Designing a nanobody against a Peptoniphilus RusA family endodeoxyribonuclease

The target is a RusA family crossover junction endodeoxyribonuclease from Peptoniphilus.

Target sequence: MKYTLTYEIQLPTMNQVIKSNRGNKYAAASQKKKYTKLIAYYTLAQMKKEITKKVDIKCNWYCKDKRTDKDNVSTGIKFILDGLQEAGILKNDGWNEIGYIHHYFYLDKDNPRIVLELQEIQEEI

Starting nanobody, numbered sequentially along the chain: QLQLVESGGGLVQAGGSMRLSCAASRNISGYMVGWHRQAPGKQRELVAKIVEENTIYADSVKGRFTISRDNTKNTVYLQMNSLKVEDTAVYYCAAFVVSSLDEYWGQGTQVTVSS

Computed backbone of the complex, before any changes:
């Protein structure tokens, strides 16, 4: 089973996460809570089914330009995984729940977005 | 700024039904709204959440509880059927406002289920 979720939002970059972590503890916790709930909102707007099987994850990042390095962009996976749990789509994001995580990067000035693909894995005995 | 007021709580016999209401002080279109509960000595837990027409429920209440909303009345409801003593808690309404990334909580309403 394959699930596709689209997020037309901008997540904090690595630099913005580092700045927030150097602030007081309330600023860092507030950023995590806000973006976790933002992902949860858009997830639940598109999907309500809990995924109980292990999944491979493909994150497709459609960036408006090339100014932010790919590794800084990909830190958004932290908010995505937390948000999937907040939305009730995943119970956990540990080794038993998550297989491979792949990141792909595209340029799309007119429609920057995140396209998340979750592919259920069949485990063989 | 956003005010949430819970109502409809009280005492009910096990096996009974009760409906909670969460009245918002303004339009709640585009909000993520949920019911949470906190039993004595336990941590607050999610009961149900609604975004547009999509809903999610805690395992402990699936099939017994239904969350719904009426945007014309700025109100979210929790219909609780087949109530159990374990459902005894203070029930809180919470709303996440996407445009501001803010979360608001009501003051809570007590639900007591007696055997």
């Amino acid at each position: 089973m394959k699930y596709t979720l689209t997020y037309e939002i901008q997540l904090p970059t690595m630099n913005q996460v580092i700045k927030s972590n150097r602030g007081n503890k309330y600023a860092a916790a507030s950023q995590k809570k806000k973006y976790t709930k933002l992902i949860a909102y858009y997830t639940l707007a598109q999907m309500k089914k809990e995924i109980t099987k292990k999944v491979d994850i493909k994150c497709n990042w459609y960036c408006k330009d090339k100014r932010t390095d790919k590794d800084n962009v990909s830190t958004g996976i932290k908010f995505i995984l937390d948000g999937l749990q907040e939305a009730g789509i995943l119970k956990n994001d540990g080794w038993n729940e998550i297989g491979y995580i792949h990141h792909y990067f595209y340029l799309d000035k007119d429609n920057p977005r995140i396209v998340l693909e979750l592919q259920e894995i069949q485990e063989e005995i | 700024q956003l005010q949430l007021v819970e109502s409809g709580g009280g005492l009910v016999q096990a096996g009974g039904s009760m409906r909670l209401s969460c009245a918002a002080s303004r339009n709640i279109s585009g909000y993520m709204v949920g019911w949470h509960r906190q039993a004595p000595g336990k941590q607050r837990e999610l009961v149900a959440k609604i975004v547009e027409e999509n809903t999610i429920y805690a395992d402990s209440v699936k099939g017994r509880f239904t969350i719904s909303r009426d945007n014309t009345k700025n109100t979210v409801y929790l219909q609780m059927n087949s109530l159990k003593v374990e459902d005894t808690a203070v029930y809180y309404c919470a709303a996440f406002v996407v445009s501001s990334l803010d979360e608001y909580w009501g003051q809570g309403t007590q639900v007591t289920v007696s055997s």

All structures and binding outcomes here are computational predictions, and none has been measured.

What does I56L do in the binder's CDR2 loop, where Ile56 rests against the target's Leu44?

Prediction: The swap is expected to boost binding, and it enters the working design. Leu56 lies against the target's Ala87 and Gly88 instead, and its different branching probably suits that helix end. Elsewhere, the target's Glu50 loses both a repulsive approach to binder Asp59 and a salt bridge with binder Lys62.

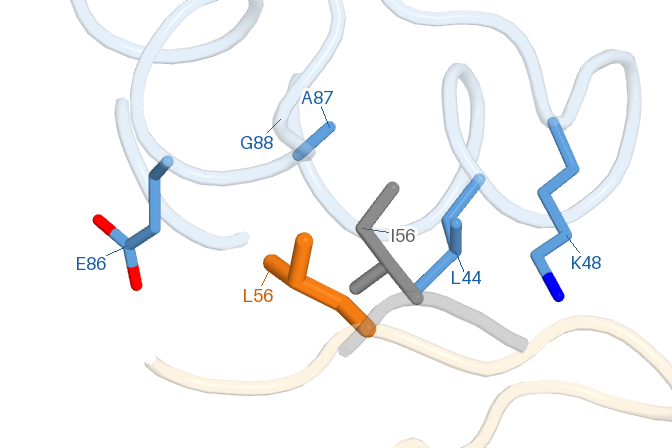
I56L near target Leu44, Ala87 and Gly88, with the old side chain gray, the new one orange and target residues blue. Dashes in these pictures mark polar contacts in a single prediction; some don't hold up in repeat predictions, and the text doesn't count them.

Asn54 in CDR2 hydrogen-bonds to the backbone of target Leu44 and touches both that residue and Lys48. How does N54V fare?

Prediction: Computed affinity falls sharply, so Asn54 stays. No reliable bound arrangement emerges for this design. Valine's side chain cannot form a hydrogen bond, which may leave the loop without an anchor.

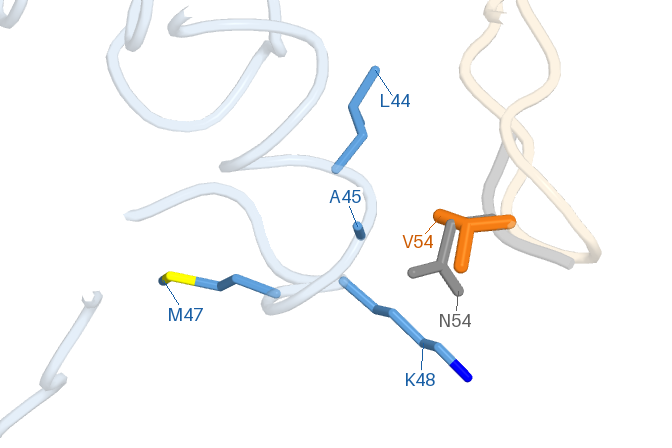
N54V beside target Leu44, Ala45, Met47 and Lys48.

What about N54L, which puts a longer hydrocarbon in place of the same asparagine and its bond to target Leu44?

Prediction: This design is expected to be a far weaker binder and is set aside. Its placement on the target is uncertain. Leucine resembles asparagine in size and branching, which suggests that the polar amide is what matters.

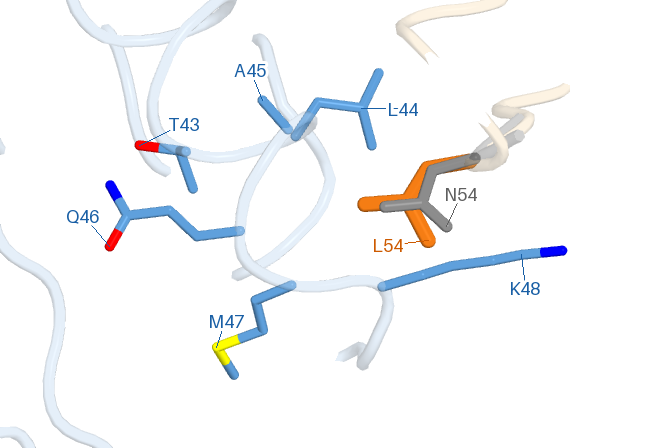
N54L overlaid on the working design's pose, near target Leu44, Ala45 and Lys48.

In the binder's CDR3 loop, Phe96 lies against Lys37 and Leu38 on a target helix. What follows from F96L?

Prediction: The nanobody is predicted to bind much more weakly, and Phe96 is retained. Leu96 touches Lys37 but misses Leu38, and a new salt bridge from binder Asp102 to target Lys34 does not compensate. The broad ring likely covers surface that leucine cannot.

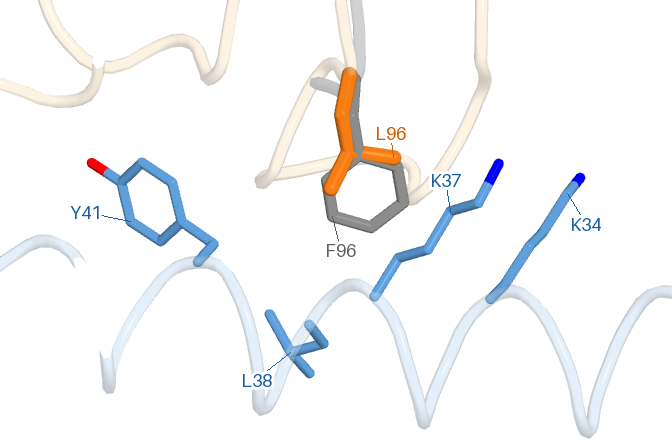
F96L with target Lys34, Lys37, Leu38 and Tyr41.

Lys49 in CDR2 touches target Leu44 and meets target Glu86 through a salt bridge and a hydrogen bond to its backbone. What is the effect of K49R?

Prediction: Modelled affinity is about the same, and the working design keeps lysine. Arg49 preserves those interactions while bringing its positive charge near the target's Lys37. Either basic side chain seems able to do the job.

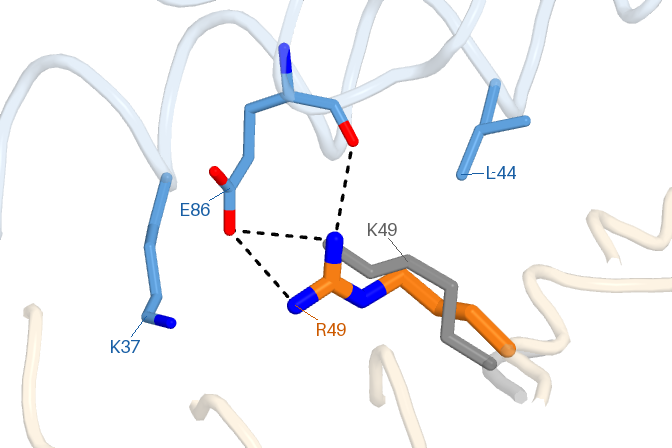
K49R among target Lys37, Leu44 and Glu86.

How does the design respond to L101V in CDR3, where Leu101 nestles against the target's Lys34, Tyr35 and Leu38?

Prediction: The swap is computed to be unfavorable and is dropped. Val101 reaches only Lys34, although binder Phe96 gains contact with target Tyr41. Valine is probably too short to span this stretch of helix.

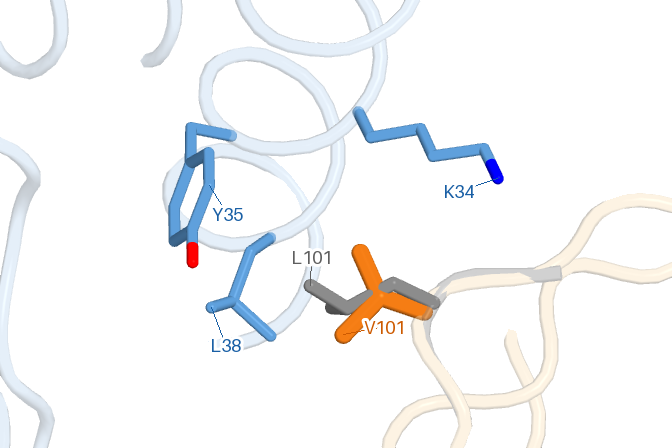
L101V facing target Lys34, Tyr35 and Leu38.

Thr55 in CDR2 forms a hydrogen bond with Lys48 in a target loop. What happens with T55D?

Prediction: Computed affinity rises, and Asp55 joins Leu56 in the working design. The hydrogen bond gives way to a salt bridge with Lys48, while binder Lys49 loses its salt bridge to target Glu86. The new pairing of opposite charges appears to outweigh that loss.

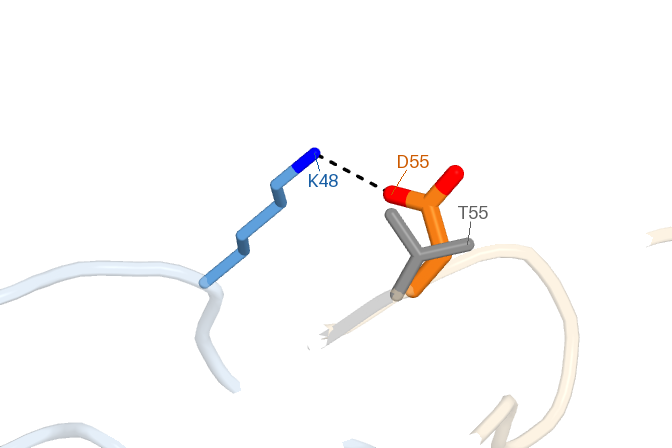
T55D next to target Lys48.

What comes of V98P in CDR3, where Val98 leans on the target's Tyr41 and Tyr42?

Prediction: This design is expected to bind more tightly, so Pro98 is carried forward. Proline touches only Tyr41, but binder Phe96 now reaches that tyrosine too. Because its ring restricts the backbone, proline may hold CDR3 in a shape that suits the target helix.

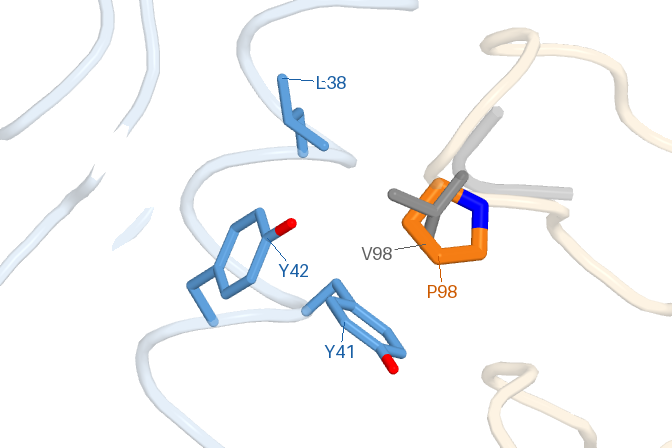
V98P with target Leu38, Tyr41 and Tyr42.

Tyr31 in the binder's CDR1 loop only grazes target Tyr41. What does removing its hydroxyl through Y31F do?

Prediction: Computed binding is essentially unchanged, and Tyr31 remains. Phe31 makes the same glancing contact, so the hydroxyl probably contributes little at this edge of the interface.

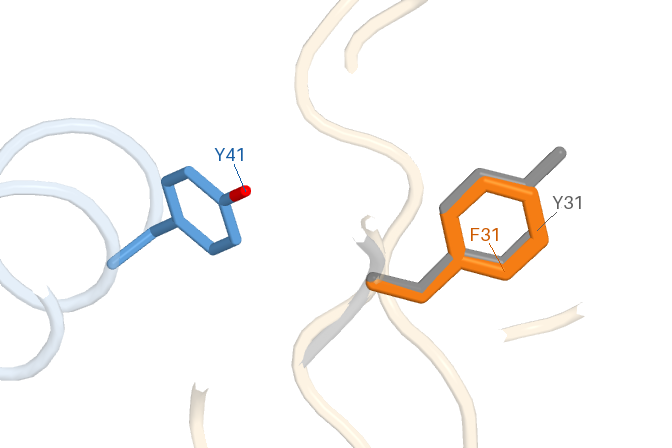
Y31F near target Tyr41.

Binder Asn54 still bonds to the Leu44 backbone and sits against Leu44 and Lys48 of the target. How does an aromatic ring fare there, with N54F?

Prediction: The swap is expected to diminish binding greatly and is not kept. Phe54 touches target Leu44 and Ala45 but gives up the hydrogen bond and the Lys48 contact. Binder Lys49 regains its salt bridge with target Glu86, yet neither this nor the ring's packing seems to replace the amide.

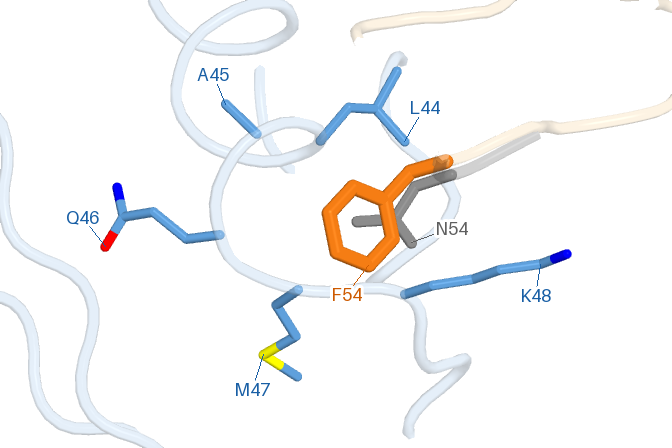
N54F alongside target Leu44, Ala45 and Lys48.

Binder Leu56 rests on the target's Ala87 and Gly88. What does the polar swap L56Q bring?

Prediction: A weaker binder is expected, and leucine keeps its place. Gln56 holds both contacts and adds target Leu44, so lost contacts are not the explanation. One possibility is that its amide sheds water against this largely nonpolar patch without gaining a hydrogen bond in return.

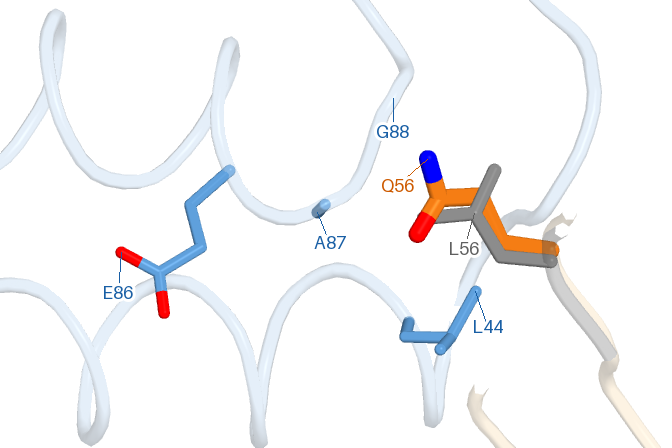
L56Q with target Leu44, Glu86, Ala87 and Gly88.

With Asp55 and Pro98 in the binder, Phe96 touches target Tyr41 as well as Lys37 and Leu38. How does F96L fare in this setting?

Prediction: Modelled affinity again falls steeply, leaving the working design as it is. Leu96 holds on to Lys37 alone, while binder Glu52 picks up contact with target Ala45. Similar results in both settings suggest that the ring's reach is important.

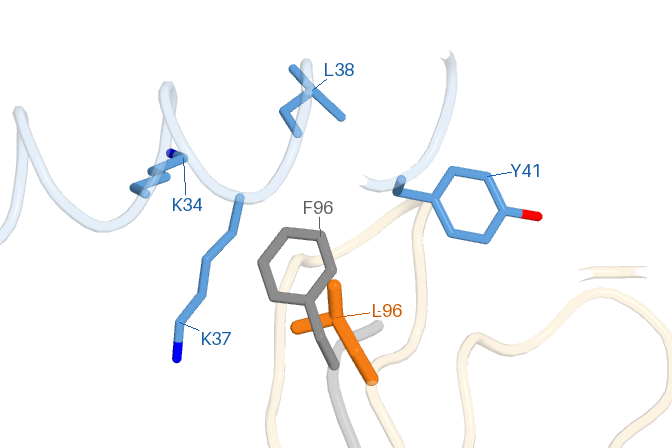
F96L in the Pro98 design, beside target Lys37, Leu38 and Tyr41.

What if F96E replaces that ring, which covers target Lys37, Leu38 and Tyr41, with a negative charge?

Prediction: The swap is computed to be highly unfavorable and is discarded. The model gives no dependable complex from which to read contacts. Glutamate could in principle pair with Lys37, but it is probably a poor substitute for a ring against leucine and tyrosine.

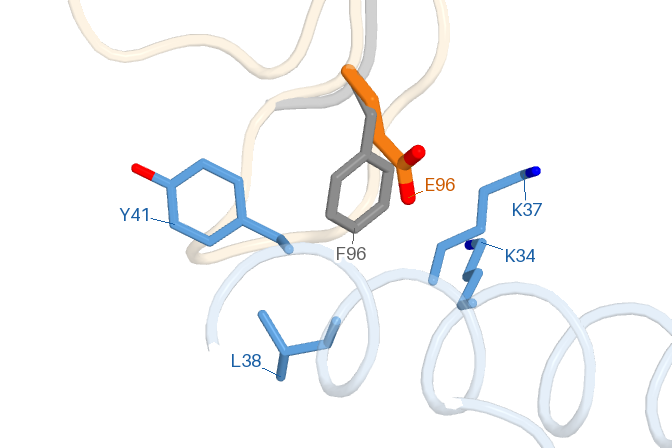
F96E superimposed on the working design's pose, with target Lys34, Lys37, Leu38 and Tyr41.

And F96W, which offers a larger aromatic side chain where Phe96 meets the same target residues?

Prediction: This design is expected to bind more weakly, though the loss is smaller than with leucine or glutamate, and Phe96 stays. Trp96 keeps target Lys37, Leu38 and Tyr41, but binder Leu101 loses its hold on target Lys34, Tyr35 and Leu38. Binder Met32, Glu52 and Lys62 gain contacts with target Lys37, Ala45 and Glu50, respectively. The bigger ring may dislodge Leu101 at a cost those gains cannot cover.

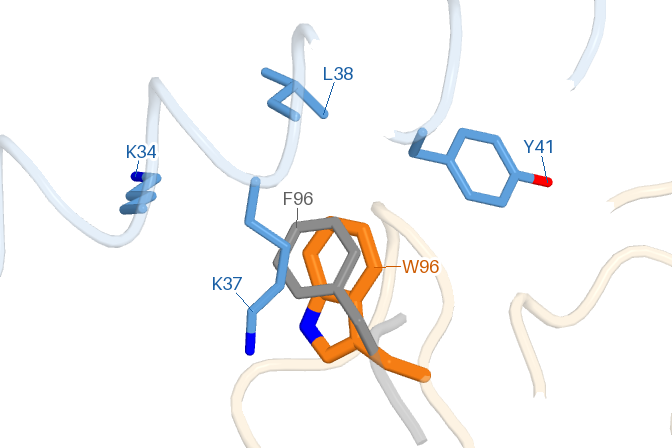
F96W against target Lys34, Lys37, Leu38 and Tyr41.

Met32 in CDR1 sits against target Tyr41. What is the result of M32Y?

Prediction: Computed affinity drops a long way, so methionine is retained. Tyr32 touches target Ala40 and Tyr41, and binder Asp55 adds a backbone hydrogen bond with target Lys48, but binder Phe96 loses Tyr41. The stiff ring may crowd a space that flexible methionine can share with Phe96.

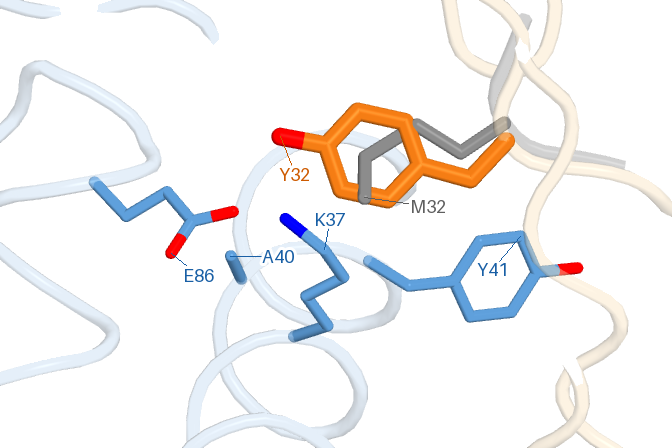
M32Y among target Lys37, Ala40, Tyr41 and Glu86.

How does N54D fare, trading amide for carboxylate where binder Asn54 touches target Leu44 and Lys48 and bonds to the Leu44 backbone?

Prediction: A much weaker binder is expected, and the swap is left behind. Asp54 still touches Leu44 but loses the hydrogen bond and the Lys48 contact. Like valine, leucine and phenylalanine, charged aspartate has no side-chain donor for a backbone carbonyl, which likely explains their shared outcome.

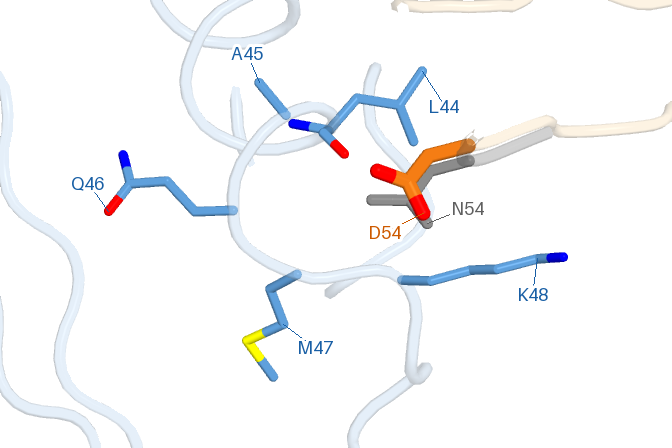
N54D near target Leu44, Ala45 and Lys48.

Val51 in CDR2 tucks against the target's Tyr41, Leu44 and Ala45. What does V51F do?

Prediction: It is expected to diminish binding severely, and Val51 remains. The design cannot be placed on the target with any certainty. A plausible reading is that phenylalanine overfills a space sized for valine.

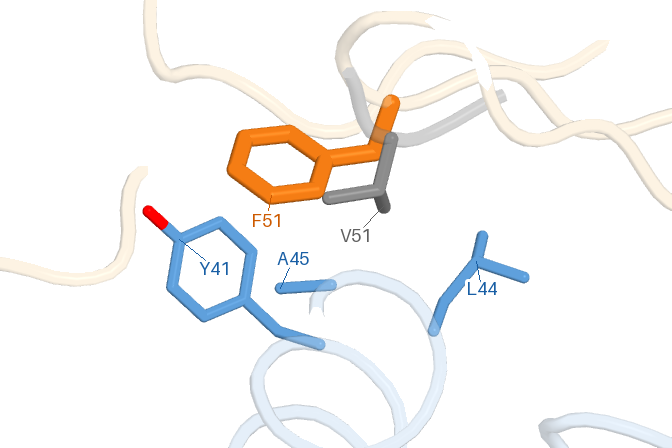
V51F with target Tyr41, Leu44 and Ala45.

What happens when P98M puts a long, flexible side chain where binder Pro98 touches target Tyr41?

Prediction: The nanobody is predicted to bind far more weakly, so proline stays. Met98 reaches both Tyr41 and Tyr42 of the target, as valine does, so the contacts alone do not explain the drop. Losing proline's restraint on the loop is a possible cause.

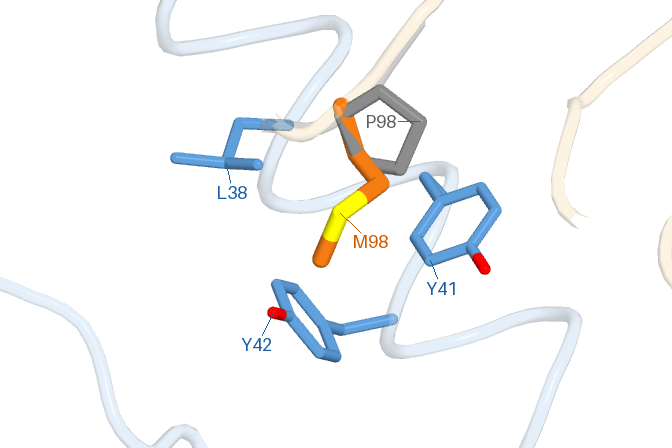
P98M beside target Leu38, Tyr41 and Tyr42.

Binder Phe96 lies across target Lys37, Leu38 and Tyr41. What comes of introducing a positive charge there with F96R?

Prediction: The swap is computed to be strongly unfavorable and is not adopted. No trustworthy bound structure results. Arginine probably sacrifices the ring's packing, and it may also be repelled by the target's nearby lysines.

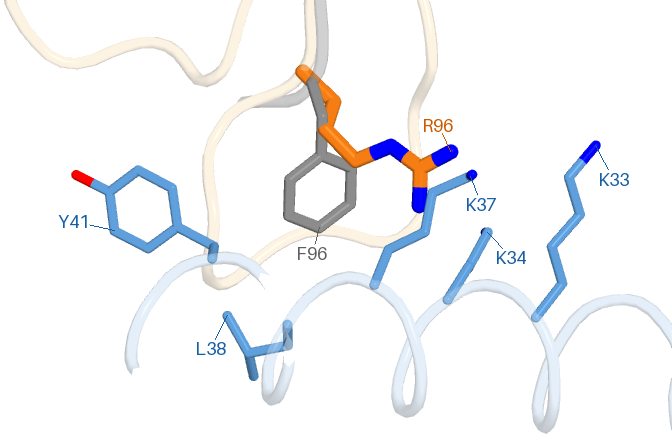
F96R laid over the working design's pose, with target Lys33, Lys34, Lys37, Leu38 and Tyr41.

The best design of the series carries T55D, I56L and V98P. It is predicted to bind far more tightly than the starting nanobody, and its interface is modelled with confidence.

Final sequence: QLQLVESGGGLVQAGGSMRLSCAASRNISGYMVGWHRQAPGKQRELVAKIVEENDLYADSVKGRFTISRDNTKNTVYLQMNSLKVEDTAVYYCAAFVPSSLDEYWGQGTQVTVSS

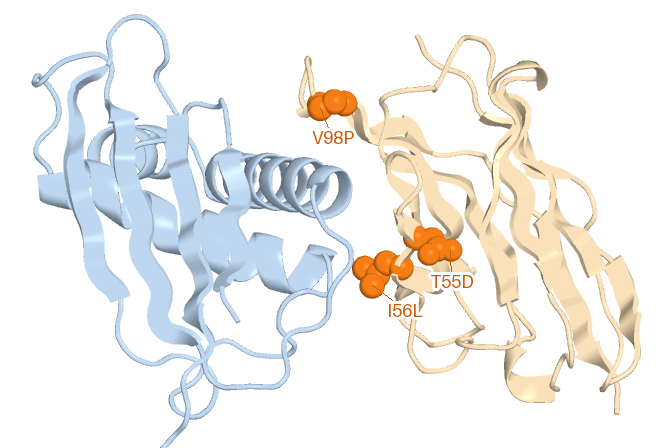
The whole final complex, with the target pale blue, the binder pale orange and side chains that differ from the start as orange spheres.

What does this target want from a binder? Along its helical surface from Lys34 to Ala45, the predictions favor nonpolar side chains of closely matched size. On the binder, that means a phenylalanine ring at 96, leucine's reach at 101, proline at 98, a compact valine at 51 and a flexible methionine at 32. Leucine at 56 extends this packing to the target's Ala87 and Gly88.

Around that core, they favor specific polar partners: binder Asn54 to donate a hydrogen bond to the target's Leu44 backbone, and binder Asp55 to pair with target Lys48. Lysine and arginine serve about equally at binder position 49, facing target Glu86. In the final model, binder Glu103 also pairs with target Lys33 and Lys37, and binder Asp59 with target Lys91, though no swap tests either.

The predictions argue against replacing the binder's amide at 54, putting aromatic bulk at 32 or 51, shortening 101, or using glutamine at 56 or methionine at 98. At 96, they favor phenylalanine over every smaller, larger or charged side chain tried.